A tryptophan on a helix, flanked by hydrophobic side chains and by loops bearing aspartates, marks the site on this target, a PAS fold-3 domain-containing protein from Rhodothermus. The binder is a nanobody, numbered sequentially rather than by an antibody scheme. Every structure and binding outcome here is computed, not measured.

Target: MPMEIIKPKSASSIRKRFQQQETLDPRLPMLLLNADSDIQHITPAARMLLEYPDRQPLDPCFFTHVHSRNLQQVWHDLAAMTRQRKQQASWLLRLRTGRGHWRWFQVRARNLLAEQGGILLLLQPLQQA

Starting nanobody: EVQLVESGGGLVQPGGSLTLSCAASGFSVSTAIMAWYRQAPGKKRELVAGISVRGSTFYMDSVKGRFTISRDNAKNSVYLQMNSLRAEDTAVYYCAAMPTLLRPGYLYWGQGTLVTVSS

In silico complex, binder last:
Amino acid sequence: MPMEIIKPKSASSIRKRFQQQETLDPRLPMLLLNADSDIQHITPAARMLLEYPDRQPLDPCFFTHVHSRNLQQVWHDLAAMTRQRKQQASWLLRLRTGRGHWRWFQVRARNLLAEQGGILLLLQPLQQA
Amino acid sequence: EVQLVESGGGLVQPGGSLTLSCAASGFSVSTAIMAWYRQAPGKKRELVAGISVRGSTFYMDSVKGRFTISRDNAKNSVYLQMNSLRAEDTAVYYCAAMPTLLRPGYLYWGQGTLVTVSS
């Protein structure tokens, strides 16, 4: 009986796992990264804060959105997470929006790579509405 | 088994150009985020530039617009084109690969290649 089972890892597979575990709240401004720091999902709240309208593509590489002055610490912390040497990080950094502006965020990262296959980022803007 | 070998360093005048090469073996550069780091005398090693699996690039502020990272998957190599060099670019430059869960272990480093910018 030939049995070919190939289940390629995909963005929807990681997202579904996070949704089933209730760690991805669609009402919160969250980004879901994979082990290569590629964005697998953006919640509607995060799209609003980052000014990426519904169908506007964004570069999935998280580092391209990070201001160059913040890049060193973000890079080192995410590398440490992929090696399982760090489970959380908190950054005060600027992210580039879809309209080309820099906006300040407090960003909290939670390493769920071992449990759910991703790193969850919560974006908290520094300015209140 | 993983090896990264940097080359192309040397002495160059301010305003000059230099191309660094990084030949990889033991893995494919197409499957990892590849980066260049540098370490100047008395300073910590710092990220210079990176290139994602999909080819998106990112740079530290002080080299943006002057340096270009690129990748040639057929040659399993990564390059750093450095233009408009300044004395503060003097450092040992290292090629690196960012580990993932699919390739556990430490961030891999080469032995480095020295770039000296002086008149």

The tryptophan, target W75, is surrounded by binder I33, A35, Y37, L47, F58 and M98. Substitutions are always in the binder, and each round modifies the current lead, initially this starting design.

Round 1 makes S56Y/T100Y. In CDR2, S56 hydrogen-bonds to target D59; in CDR3, T100 rests against target A35. With these substitutions, affinity is predicted to decrease, and the starting design stays. The variant has no reliable placement, perhaps because tyrosines are too bulky here.

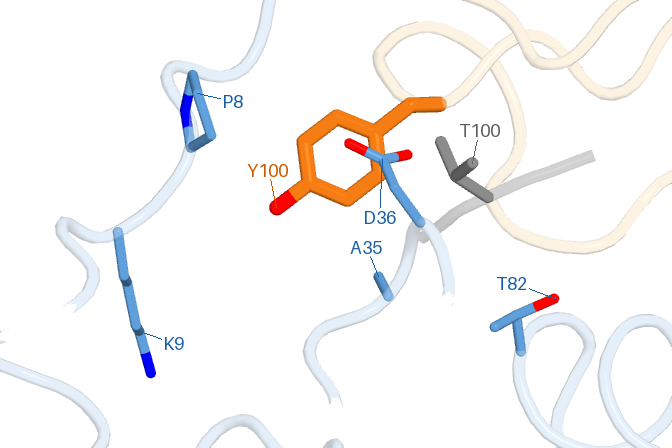
T100Y, with the old side chain gray, the new one orange, and target residues including A35, D36 and T82 blue. Each close-up shows one of several predicted models, with close polar atoms joined by dashes; the text counts only contacts that most of the models share.

Round 2 makes L101T/L102P at CDR3 positions with no stable target contact. The predicted effect on binding is favorable, giving a new lead. Neither new residue engages the target steadily, and binder Y37, M98 and T100 each lose an interaction. Contacts do not explain the gain, though proline may restrain the loop.

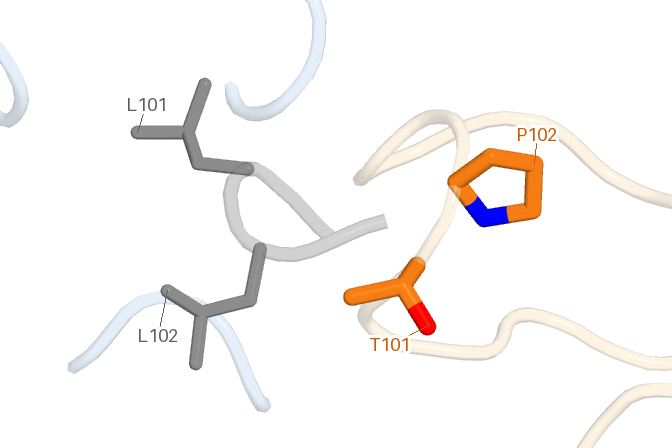
L101T/L102P, with the old binder overlaid on the new pose and no target residue near enough to draw.

Round 3 makes V53R/M98L/P104G. In CDR2, V53 touches target D36; in CDR3, M98 touches target A79 and P104 grazes target T82 and R83. Modelled binding moves upward, and all three are carried forward.

R53 forms a salt bridge with target D36, L98 contacts target A79 and T82, and G104 makes only glancing contact. The pose shifts: binder T100 and Y37 gain hydrogen bonds to target D36 and W75 respectively, while bonds to target H76 and R83 disappear. Pairing an aspartate with a positive charge plausibly helps, but no substitution is isolated.

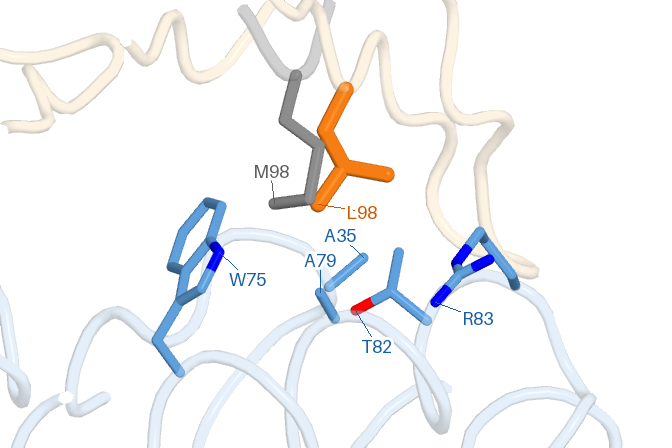
M98L with target A35, W75, A79, T82 and R83.

Round 4 makes R53H/S56A/T100N. R53 and T100 both bond to target D36, and S56 to target D59. Predicted engagement is greatly reduced relative to the current lead. No dependable pose emerges. Histidine is mostly neutral and alanine lacks a hydroxyl, so both aspartates may lose partners.

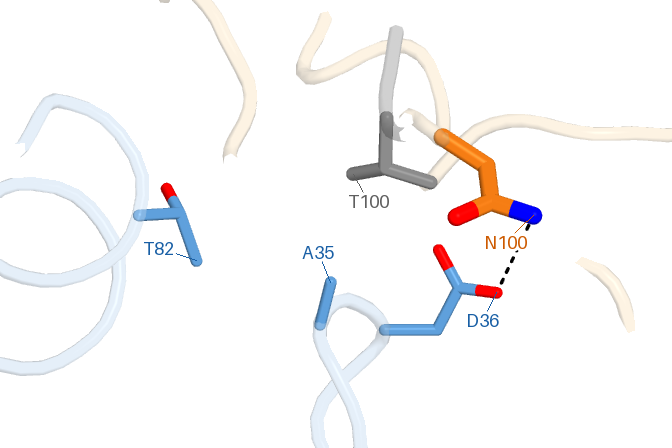
T100N with target A35, D36 and T82.

Round 5 makes R54K/F58L in CDR2. R54 pairs with target D38 and touches target P60, while F58 lies against target C61, F63, L71 and W75. Affinity is expected to fall sharply. The binder cannot be placed with confidence; leucine may underfill the hydrophobic patch, and lysine keeps arginine's charge without its geometry.

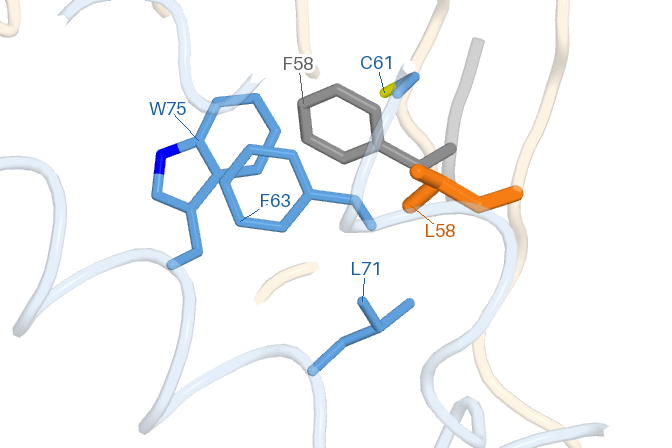
F58L with target C61, F63, L71 and W75.

Round 6 makes S56R/F58Y, changing the serine bonded to target D59 and the same phenylalanine. The computed effect is strongly unfavorable. With no trustworthy pose, one can only infer that arginine crowds a small space or that tyrosine's hydroxyl suits the nonpolar patch poorly.

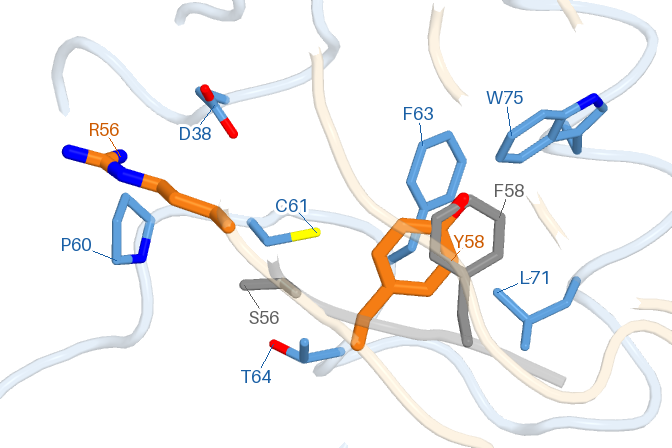
S56R/F58Y with target residues including P60, C61, F63, L71 and W75.

Round 7 makes S52M/R54Q in CDR2, where S52 sits against target C61 and R54 pairs with target D38. Modelled binding moves far downward. The new contacts are unresolved, but glutamine cannot form a salt bridge, and methionine may not fit.

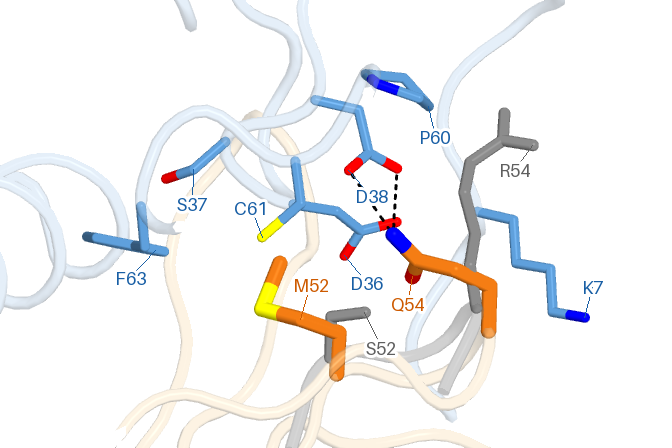
S52M/R54Q with target residues including D38, P60 and C61.

Round 8 makes S52V/L98F/G105Q. S52 touches target C61, L98 touches target A79 and T82, and G105 in CDR3 shares a backbone hydrogen bond with target T82. Predicted engagement is much reduced, and no convincing complex results. All three residues grow, so crowding is a possible cause.

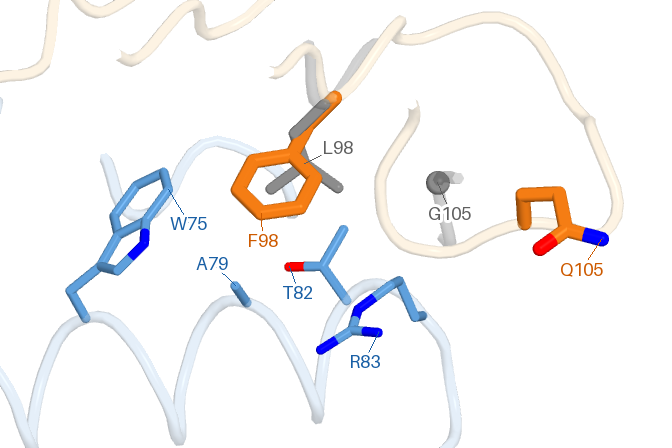
L98F/G105Q overlaid on the earlier pose, with target W75, A79, T82 and R83.

Round 9 makes S56M/G105E, replacing the hydrogen-bond partners of target D59 and T82. Affinity is predicted to drop steeply. The pose is uncertain; methionine removes the hydroxyl, and a side chain at binder position 105 may disturb a backbone shape that glycine permits.

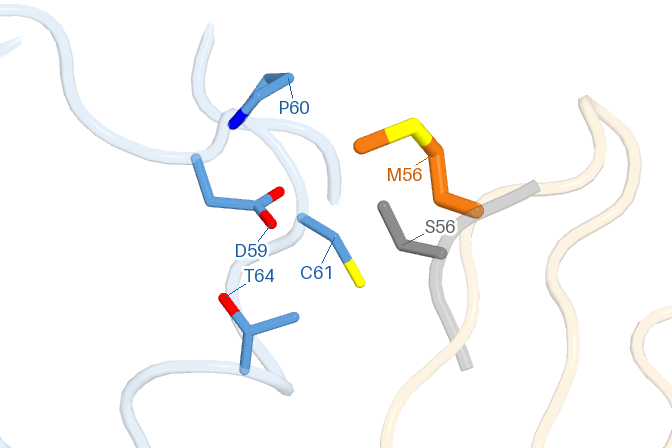
S56M with target D59, P60, C61 and T64.

Round 10 makes F58E/L107Q. F58 covers the patch beside target W75, and L107 in CDR3 leans on target R83. The predicted effect is heavily unfavorable, with no credible placement. Both positions become polar, and burying glutamate among hydrophobic residues is likely to be costly.

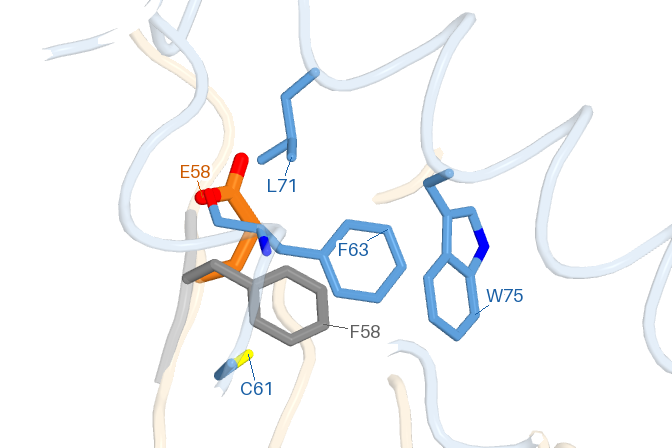
F58E overlaid on the earlier pose, with target C61, F63, L71 and W75.

Round 11 makes R103S/L107F in CDR3. R103 has a backbone hydrogen bond with target Q84, and L107 contacts target R83. Computed binding moves far downward. S103 and F107 only brush those partners, while binder L98 and T100 lose packing against target T82 and D36 respectively, suggesting that the loop sits less snugly.

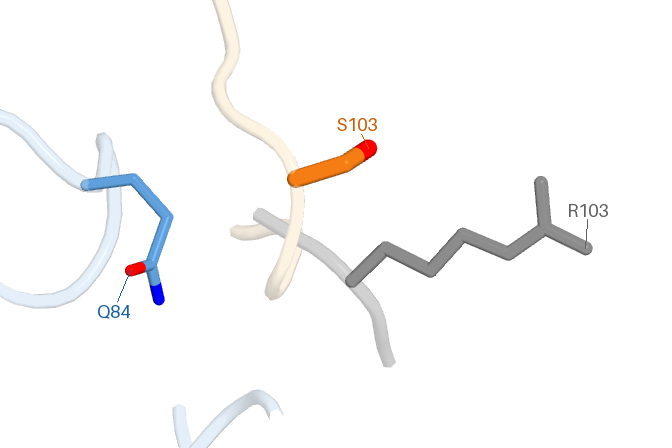
R103S with target Q84, the old binder overlaid on the new pose.

Round 12 makes T31S/R54S/L98F. T31 in CDR1 has no lasting contact, R54 pairs with target D38, and L98 meets target A79 and T82. Modelled engagement is greatly reduced, leaving the pose undetermined. Loss of the salt bridge, an oversized ring, or both could be responsible.

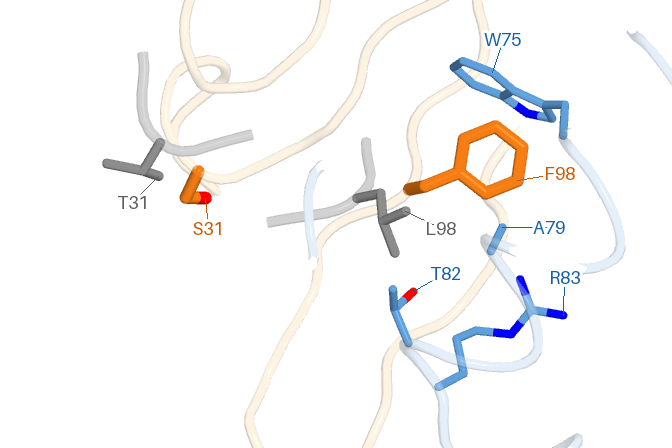
T31S/L98F with target W75, A79, T82 and R83.

Round 13 makes S52G/G104Y. S52 contacts target C61, and G104 skims target A35 and T82. Affinity is expected to decrease sharply. No reliable structure shows why, though glycine gives up side-chain packing and tyrosine may distort CDR3.

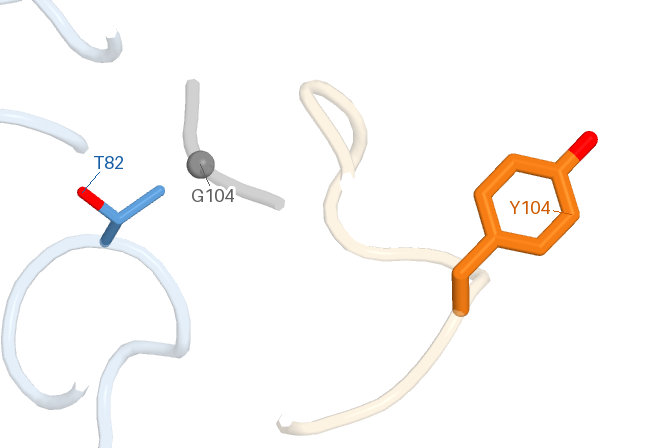
G104Y overlaid on the earlier pose, with target T82.

Round 14 makes R53T/P102Q/G105D. R53 pairs with target D36, P102 grazes target A35, L113 and G117, and G105 bonds to target T82. The computed effect is strongly unfavorable. In a shifted pose, T53 offers target D36 a hydrogen bond instead of a salt bridge. Q102 gains a backbone bond with target R83, which D105 merely brushes, but binder R103 and L107 lose their holds on target Q84 and R83. The losses apparently outweigh the gains.

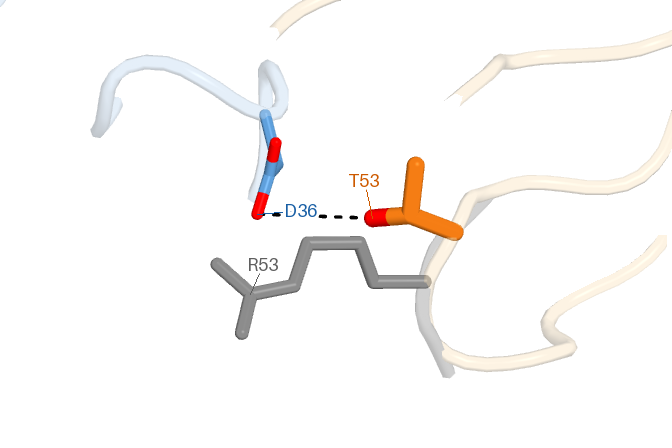
R53T with target D36.

Round 15 makes S28T/Y106K, still on the lead from round 3. S28 in CDR1 has no persistent contact, and Y106 in CDR3 lightly touches target R83. Predicted engagement improves, and both are kept. T28 and K106 are just as peripheral as their predecessors, and binder K64 now approaches the like-charged target R96, so the contacts leave this gain unexplained.

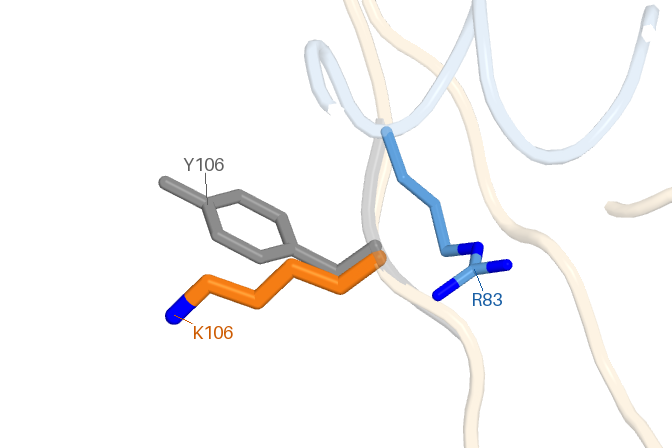
Y106K with target R83.

The best design combines S28T/V53R/M98L/L101T/L102P/P104G/Y106K. It has a confidently modelled interface and is predicted to bind far better than the start.

Final nanobody: EVQLVESGGGLVQPGGSLTLSCAASGFTVSTAIMAWYRQAPGKKRELVAGISRRGSTFYMDSVKGRFTISRDNAKNSVYLQMNSLRAEDTAVYYCAALPTTPRGGKLYWGQGTLVTVSS

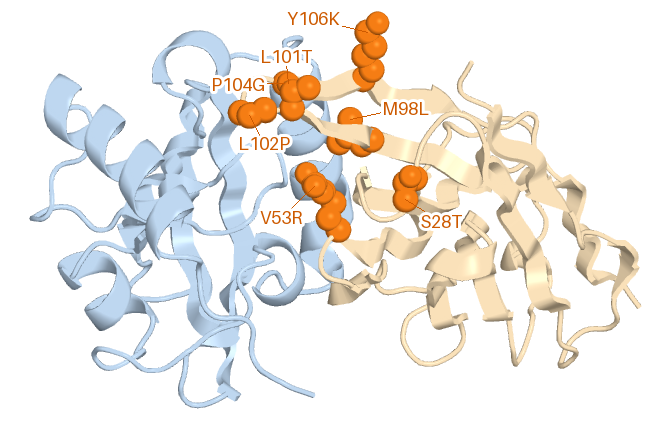
The final complex, with the target pale blue, the binder pale orange and the side chains that differ from the start as orange spheres.

For this target, the predictions favor a hydrophobic center with a polar rim. Binder I33, Y37, L47 and F58 enclose target W75. Arginines at binder positions 53 and 54 pair with target D36 and with target E4 and D38, respectively. Small hydroxyl-bearing residues complete that edge: S52 lies against target C61, S56 bonds to target D59, and T100 to target D36. In the framework, D61 engages target S68 and R69.

In CDR3, the predictions favor leucines at 98 and 107 against the target helix ending at R83, glycine at 105 for its backbone bond, and R103 reaching target Q84, A114 and E115. They disfavor variants that replace binder F58, either CDR2 arginine, S52 or S56, or that enlarge positions 98, 100, 104 or 105. Because every round combines substitutions, these preferences are inferences about individual positions rather than isolated effects.